User: The target is a Fis family transcriptional regulator: MKKSEKKINNQLLKALTEACEASLERFDGFVWLTHFVNYSHFPDSLSVVCIFDTNRQLDNLRHSDNAGSMAQLIKQTLSAQGIEIKDINKHIRFDTEEACKKENAGKWNLRFNQRSAYH

The starting nanobody, numbered sequentially along its chain, is: EVQLVESGGGLVQPGGSLTLSCAASGSTSGIYWMAWYRQAPGKKRELVAGITSSGVTNYMDSVKGRFTISRDNAKNSVYLQMNSLRAEDTAVYYCAASPFFAAPLTDGYWGQGTLVTVSS

Structure prediction before any mutation:
């Protein structure tokens, strides 16, 4: 990994950890998040996957102002680390533990590898 | 499958130091993210420090400057150097590993834990 890519990865990990800690307190049903990135096409390739516990909790988020609030939280934490994202909504994906349990026996590595939309 | 074995816990006085070690065995080639979590009695398990396979680190605010995470990929091992220990650092410390970054890690591989007690 190049020195410049390590710096970006450090900024991402710090920003997303702060976003996760805030999201655990603010958004009902939020469990965890991860990211995927191709450094050759950064920042356009950045994908942040936000995981909720149940499909119902995710639906509640999507039918409220909370989806926009979560997107702005993530944009702000990235910006605080020097990562500017023009249209944050193009970079955020949602999924649930419920769906992963039903479709992939709870195996997130399998689910992420099968779903090109997360990369 | 991955097995994680922690060591290095013990009783230490405030201001003292400990080094925790964690060795991974099994199907270790897919491990990207390794981390130390801790859980004090009556509290939620919390991230202490994490490190990627390329050596990028992340620390919780209360341990920055006191704790250092490091990783030896050839030995499939991760270490936590804990300096200037305080009573609030008393907890069971868990090593964790995952094929991807996760905040927090819930479904990864976990060790059995090692107890750190900071007491006069």

Advisor: All structures and binding effects discussed here are computed predictions rather than measurements.

User: For the binder's V56Q mutant, which way does binding to the target change, if at all?

Advisor: Predicted binding deteriorates sharply. In the parent, V56 of CDR2 rests against the target's K6, N9 and N10, whereas the mutant has no reliable modelled pose. This helical surface probably suits a compact, nonpolar side chain better than a longer, polar glutamine.

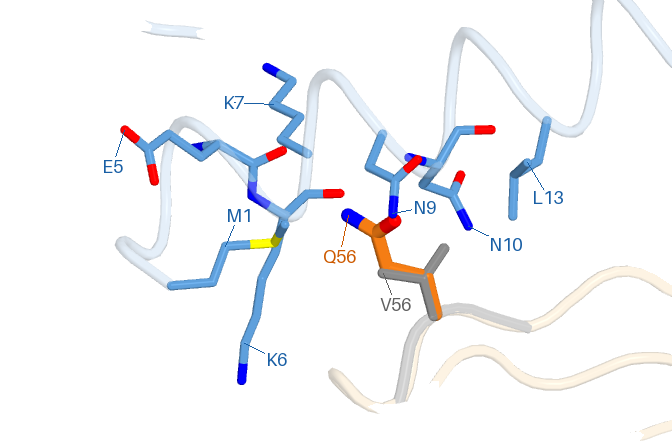
V56Q is overlaid on the parent's pose, with the old side chain gray, the new one orange and target residues, including K6, N9 and N10, blue. In every panel, a dashed line is a polar contact in that particular model; a bond that most other predictions lack is treated as absent in the text.

User: Does F101M strengthen or weaken the complex?

Advisor: It greatly weakens the predicted complex. F101 in CDR3 contacts the target's L13 and H35, and its backbone hydrogen-bonds to T34. With methionine, the binder's placement becomes uncertain. Both side chains are hydrophobic, so the ring's flat, rigid shape may be what matters.

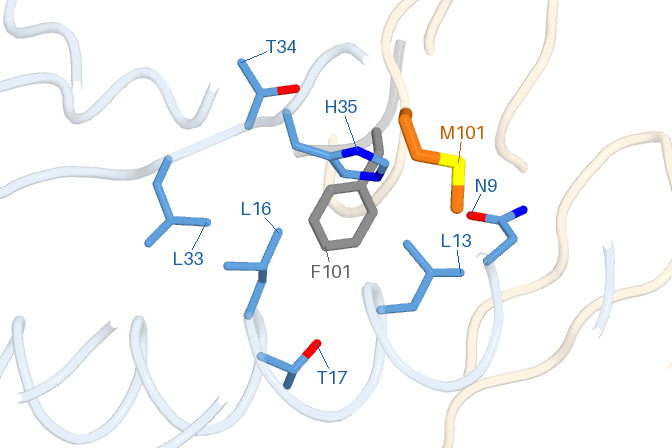
F101M is superimposed on the parent's pose beside target residues L13, T34 and H35.

User: If we introduce D107L, should we expect the binder to improve?

Advisor: No, expect a steep decline. D107 in CDR3 lies near the target's E97, so removing one of two negative charges looks attractive. Yet the leucine mutant cannot be placed with confidence, a result the parent's contacts do not explain.

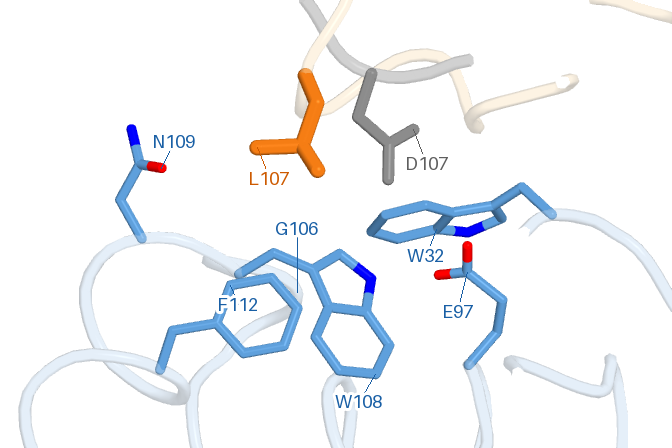
D107L is shown with target residues E97, G106 and W108.

User: Does Y32R improve binding?

Advisor: No, it makes predicted binding much worse. Y32 in CDR1 hydrogen-bonds to the target's N9, and no dependable pose emerges with arginine. Arginine can also donate hydrogen bonds, but its charge and flexibility may make it a poor substitute for tyrosine.

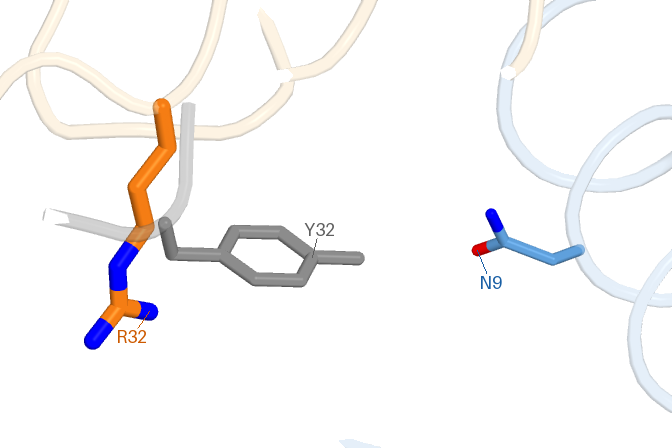
Y32R is shown beside the target's N9.

User: In which direction, if any, does P104F move binding?

Advisor: Far downward, in the prediction. P104 in CDR3 nestles against the target's C20, L24 and W32, while the mutant has no convincing binding arrangement. Phenylalanine keeps the nonpolar character but adds bulk and releases proline's backbone constraint, which may shape the loop.

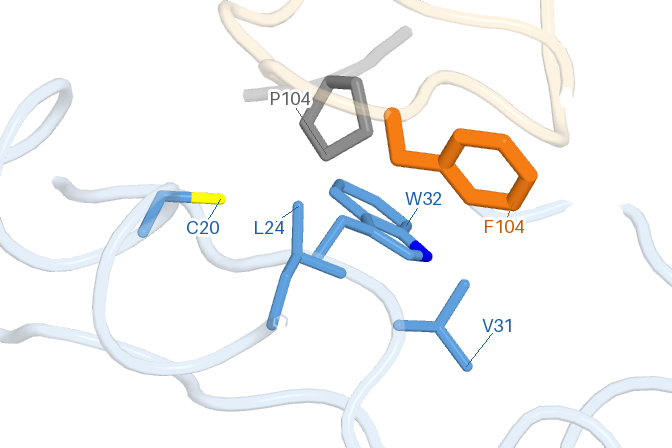
P104F appears with target residues C20, L24, V31 and W32.

User: Is the complex stronger or weaker with F101H?

Advisor: It is predicted to be much weaker. The parent's phenylalanine lies against the target's L13 and H35, but histidine yields no trustworthy pose. An aromatic ring alone seems insufficient, perhaps because this one is smaller and more polar.

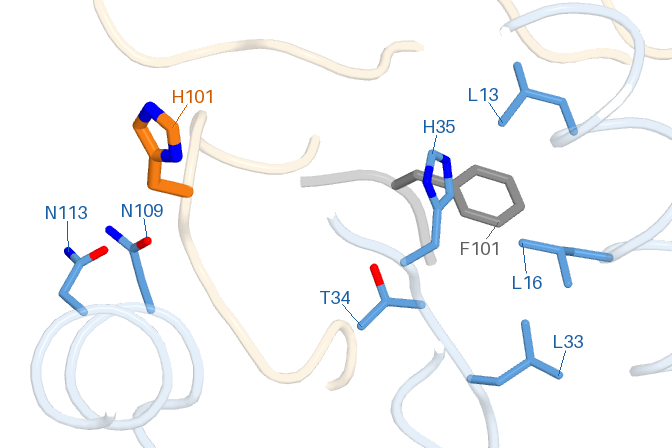
F101H is laid onto the parent's pose near target residues L13, L16, L33 and H35.

User: Should we expect an improvement from A103W?

Advisor: No, expect a decline. A103 in CDR3 touches the target's C20 and shares a backbone-to-backbone hydrogen bond with L33. Tryptophan keeps both, reaches T17 and hydrogen-bonds to E21. CDR2 gains contacts too, although the binder's V56 loses the target's K6. Accommodating the large ring may shift the interface unfavorably, but the contacts give no clear explanation.

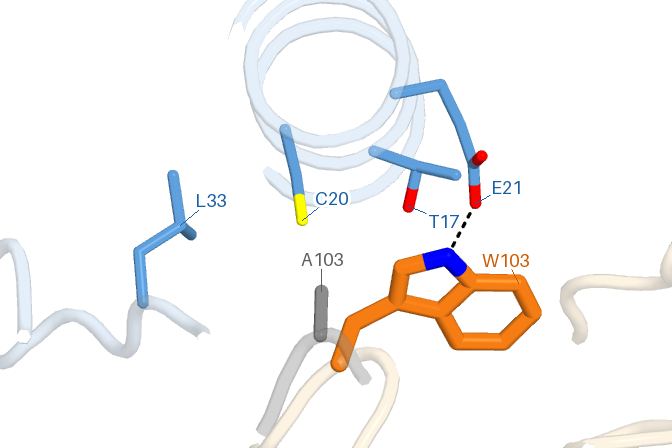
A103W is shown among target residues T17, C20, E21 and L33.

User: Does P99S help binding?

Advisor: No, computed binding is far worse. P99 in CDR3 sits against the target's N109, and serine leaves the pose unresolved. The edit trades a nonpolar ring for a small polar group and may also loosen the loop just before the binder's F100 and F101.

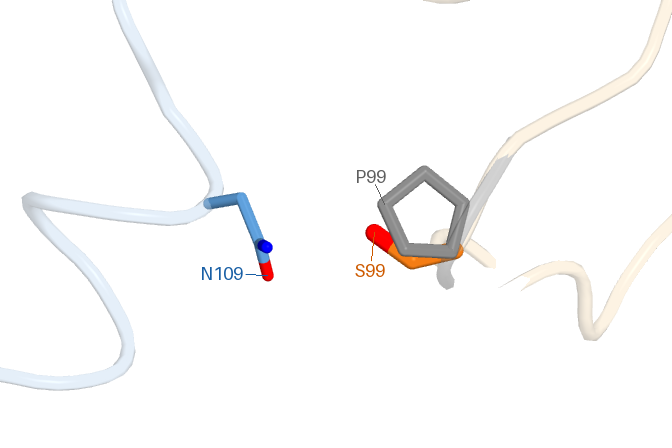
P99S is overlaid on the parent's pose next to the target's N109.

User: For S54D, what is the direction of any change in binding?

Advisor: Upward: predicted binding improves greatly, and this mutant becomes the parent. S54 in CDR2 touches the target's M1. Aspartate keeps that contact, and its backbone now hydrogen-bonds to K6. A negative charge plausibly suits the target's lysine-rich N-terminal region, although no salt bridge is modelled.

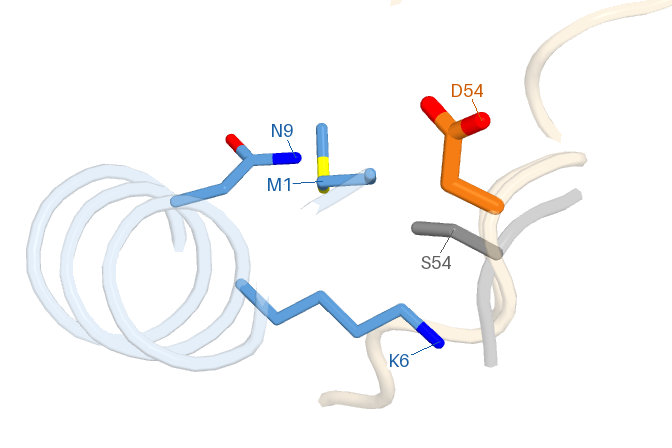
S54D is shown with target residues M1, K6 and N9.

User: Does P104A strengthen or weaken the new parent's complex?

Advisor: It weakens the modelled complex substantially. In this parent, P104 presses against the target's L24 and W32, whereas alanine only grazes that patch. The binder's A103 gains contact with the target's T17 but loses its backbone bond to L33. Proline may both fill the space and align its neighbor's backbone.

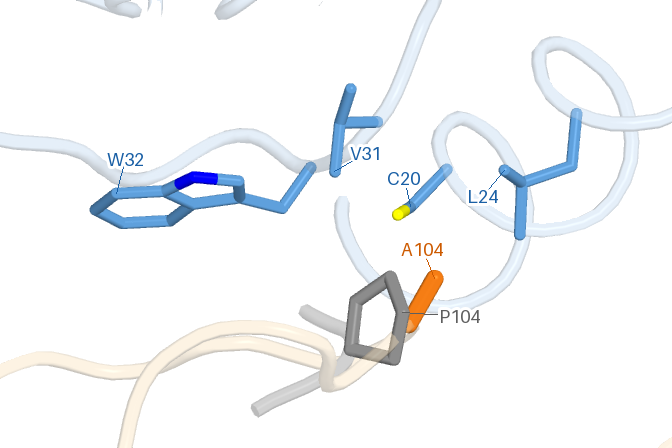
P104A appears beside target residues C20, L24, V31 and W32.

User: If we introduce F101N, should the binder improve?

Advisor: No, expect a large decline. The parent's ring contacts the target's L13 and H35, while the asparagine mutant has no credible placement. A short polar amide is probably unable to cover the same nonpolar surface.

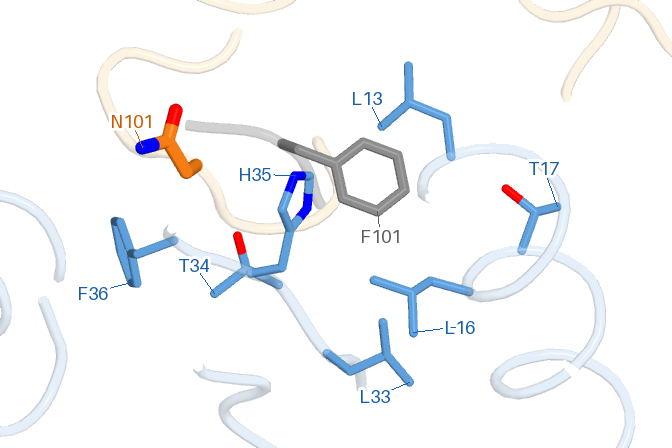
F101N is superimposed on the parent's pose near target residues L13, L16, L33 and H35.

User: Does N58V improve binding?

Advisor: Yes, predicted binding improves, and the parent now carries S54D and N58V. N58 in CDR2 hydrogen-bonds to the target's T17, while valine settles against L13 instead. Covering that leucine may be worth more than a hydrogen bond that water could also supply.

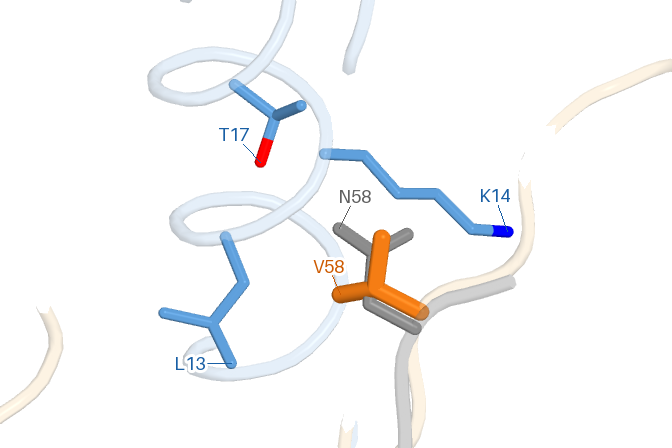
N58V is shown with target residues L13, K14 and T17.

User: Which way, if any, does binding go with F101G?

Advisor: Predicted binding falls steeply. Glycine removes the side chain that meets the target's L13 and H35, and no reliable pose remains. It could in principle still make the backbone bond to T34, which suggests that the ring is needed to hold this segment in place.

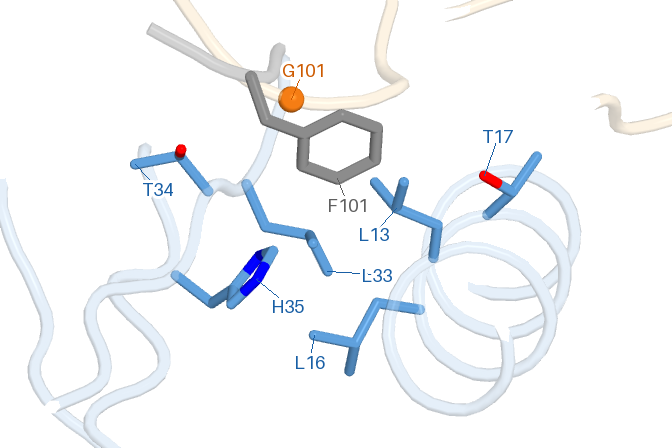
F101G appears with target residues L13, L16, T34 and H35.

User: Does P104I make the complex stronger or weaker?

Advisor: Much weaker, by prediction. Proline contacts the target's L24 and W32, whereas isoleucine contacts C20 and L24. The binder's D107 picks up the target's W108, but A103 again loses its backbone bond to the target's L33. With small, branched and aromatic replacements all faring poorly, proline's geometry is the likely requirement.

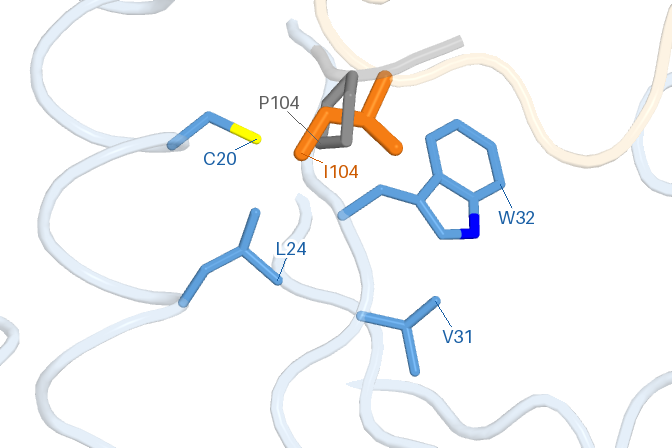
P104I is shown beside target residues C20, L24, V31 and W32.

User: Should we expect A102G to improve the binder?

Advisor: Yes, improvement is expected, and A102G joins S54D and N58V in the parent. A102 in CDR3 leans on the target's W32, while glycine only brushes W32 and L33. Elsewhere, the binder's V58 gains contact with the target's K14, P104 reaches the target's W108, and the L105 backbone hydrogen-bonds to the target's E97. Some CDR2 contacts with the target's M1, N9 and N10 disappear. Glycine's small size and backbone freedom may let the loop settle better overall.

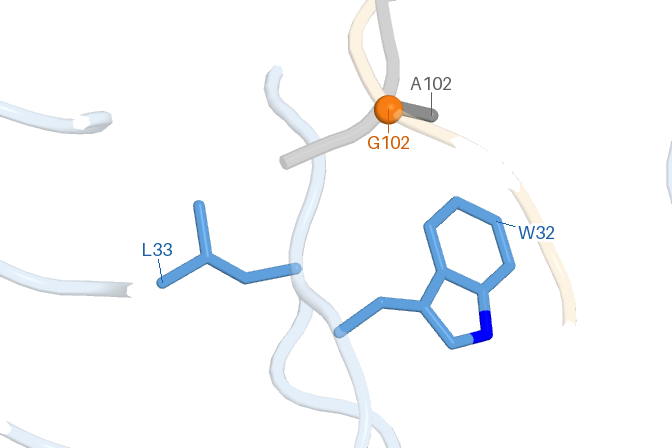
A102G appears next to target residues W32 and L33.

User: Does V58M improve binding to the target?

Advisor: No, it makes predicted binding much worse. V58 now lies against the target's L13, K14 and T17, but the longer methionine shifts along the helix to T17 and E21. CDR3 also loses contacts with the target's H35, E97 and W108. A short, branched side chain appears to seat the binder better.

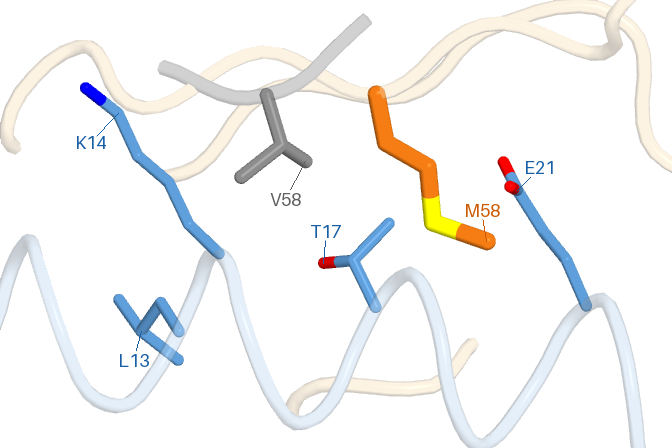
V58M is shown with target residues L13, K14, T17 and E21.

User: For the D54I mutant, how does binding change, if at all?

Advisor: Computed binding deteriorates markedly. Isoleucine retains the backbone bond to the target's K6 and adds contact with M1, while CDR3 gains contacts elsewhere. That backbone bond alone therefore cannot account for aspartate's advantage. Since both serine and isoleucine fare worse, negative charge is a plausible explanation.

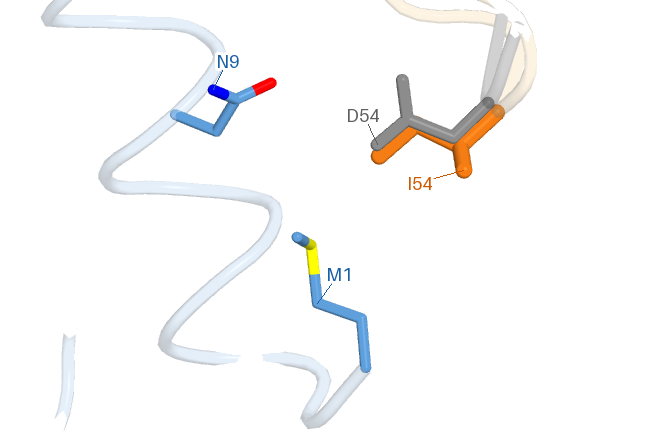
D54I appears beside target residues M1 and N9.

User: Does Y109P strengthen or weaken the complex?

Advisor: It weakens the predicted complex severely. The binder's Y109, in CDR3, only skims the target from G106 to N109, and proline makes no lasting contact. The binder's F100 loses the target's W32 while gaining F36, and L105 lets go of the target's E97. Proline may distort the base of the loop, disturbing contacts farther along it.

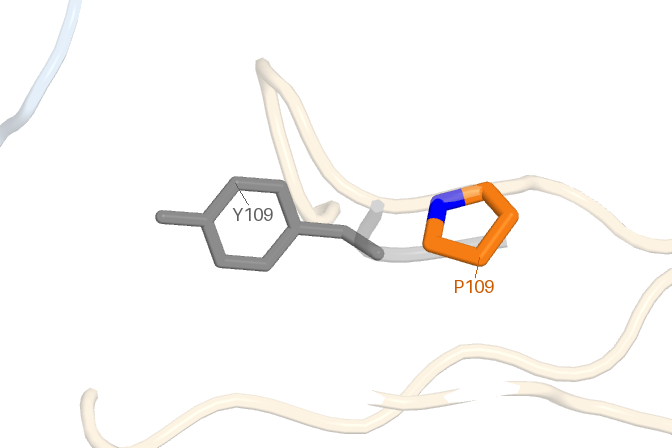
Y109P is shown with the parent laid onto the mutant's pose and no target residue close enough to draw.

User: If we introduce F100S, should we expect an improvement?

Advisor: No, expect a large decline. F100 in CDR3 fits among the target's W32, W108, N109 and F112, whereas serine scarcely reaches T34 and F112. The binder's L105 also loses its hold on the target's E97. This aromatic cluster probably needs a large nonpolar partner.

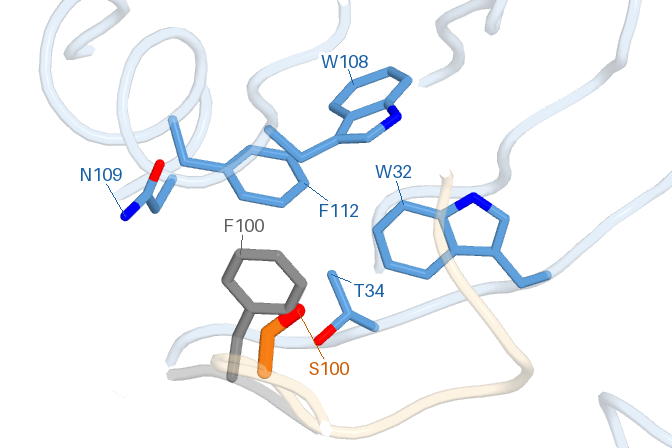
F100S is shown among target residues W32, W108, N109 and F112.

User: Which design comes out best overall?

Advisor: The one carrying S54D, N58V and A102G is predicted to bind far better than the starting nanobody, and its interface is modelled with confidence.

Its sequence is: EVQLVESGGGLVQPGGSLTLSCAASGSTSGIYWMAWYRQAPGKKRELVAGITSDGVTVYMDSVKGRFTISRDNAKNSVYLQMNSLRAEDTAVYYCAASPFFGAPLTDGYWGQGTLVTVSS

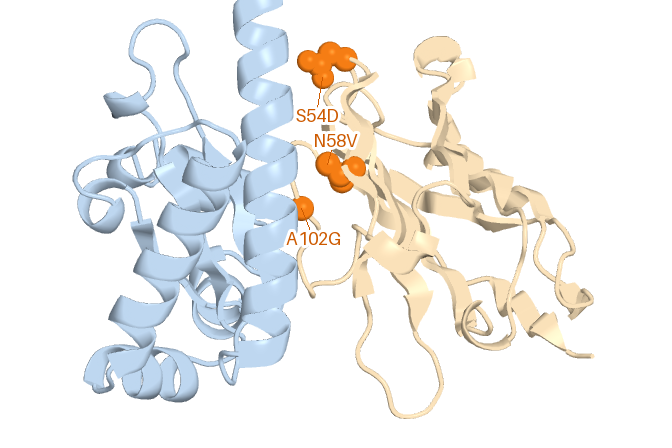
The whole final complex shows the target in pale blue and the binder in pale orange, with orange spheres marking S54D, N58V and A102G.

User: What does this target want from a binder?

Advisor: The predictions favor a CDR3 with two phenylalanine anchors. F100 sits among the target's W32, W108 and F112, while F101 covers the target's L13, L16, L33 and H35 and bonds through its backbone to T34. Around them, loop shape appears to matter: prolines are preferred at binder positions 99 and 104, and glycine over alanine at 102, with the binder's L105 and T106 meeting the target's E97 and G106.

Along the target's N-terminal helix, the predictions favor aspartate at binder position 54 near the target's K6, compact valines at 56 and 58 against its L13, and tyrosine at 32 hydrogen-bonding to its N9.

They disfavor smaller or more polar replacements for the phenylalanines, longer side chains at binder positions 56 and 58, tryptophan at 103, leucine at 107 and proline at 109. Adding contacts or removing an apparent charge repulsion does not by itself improve predicted binding, so each edit is best judged by how the whole binder sits afterward.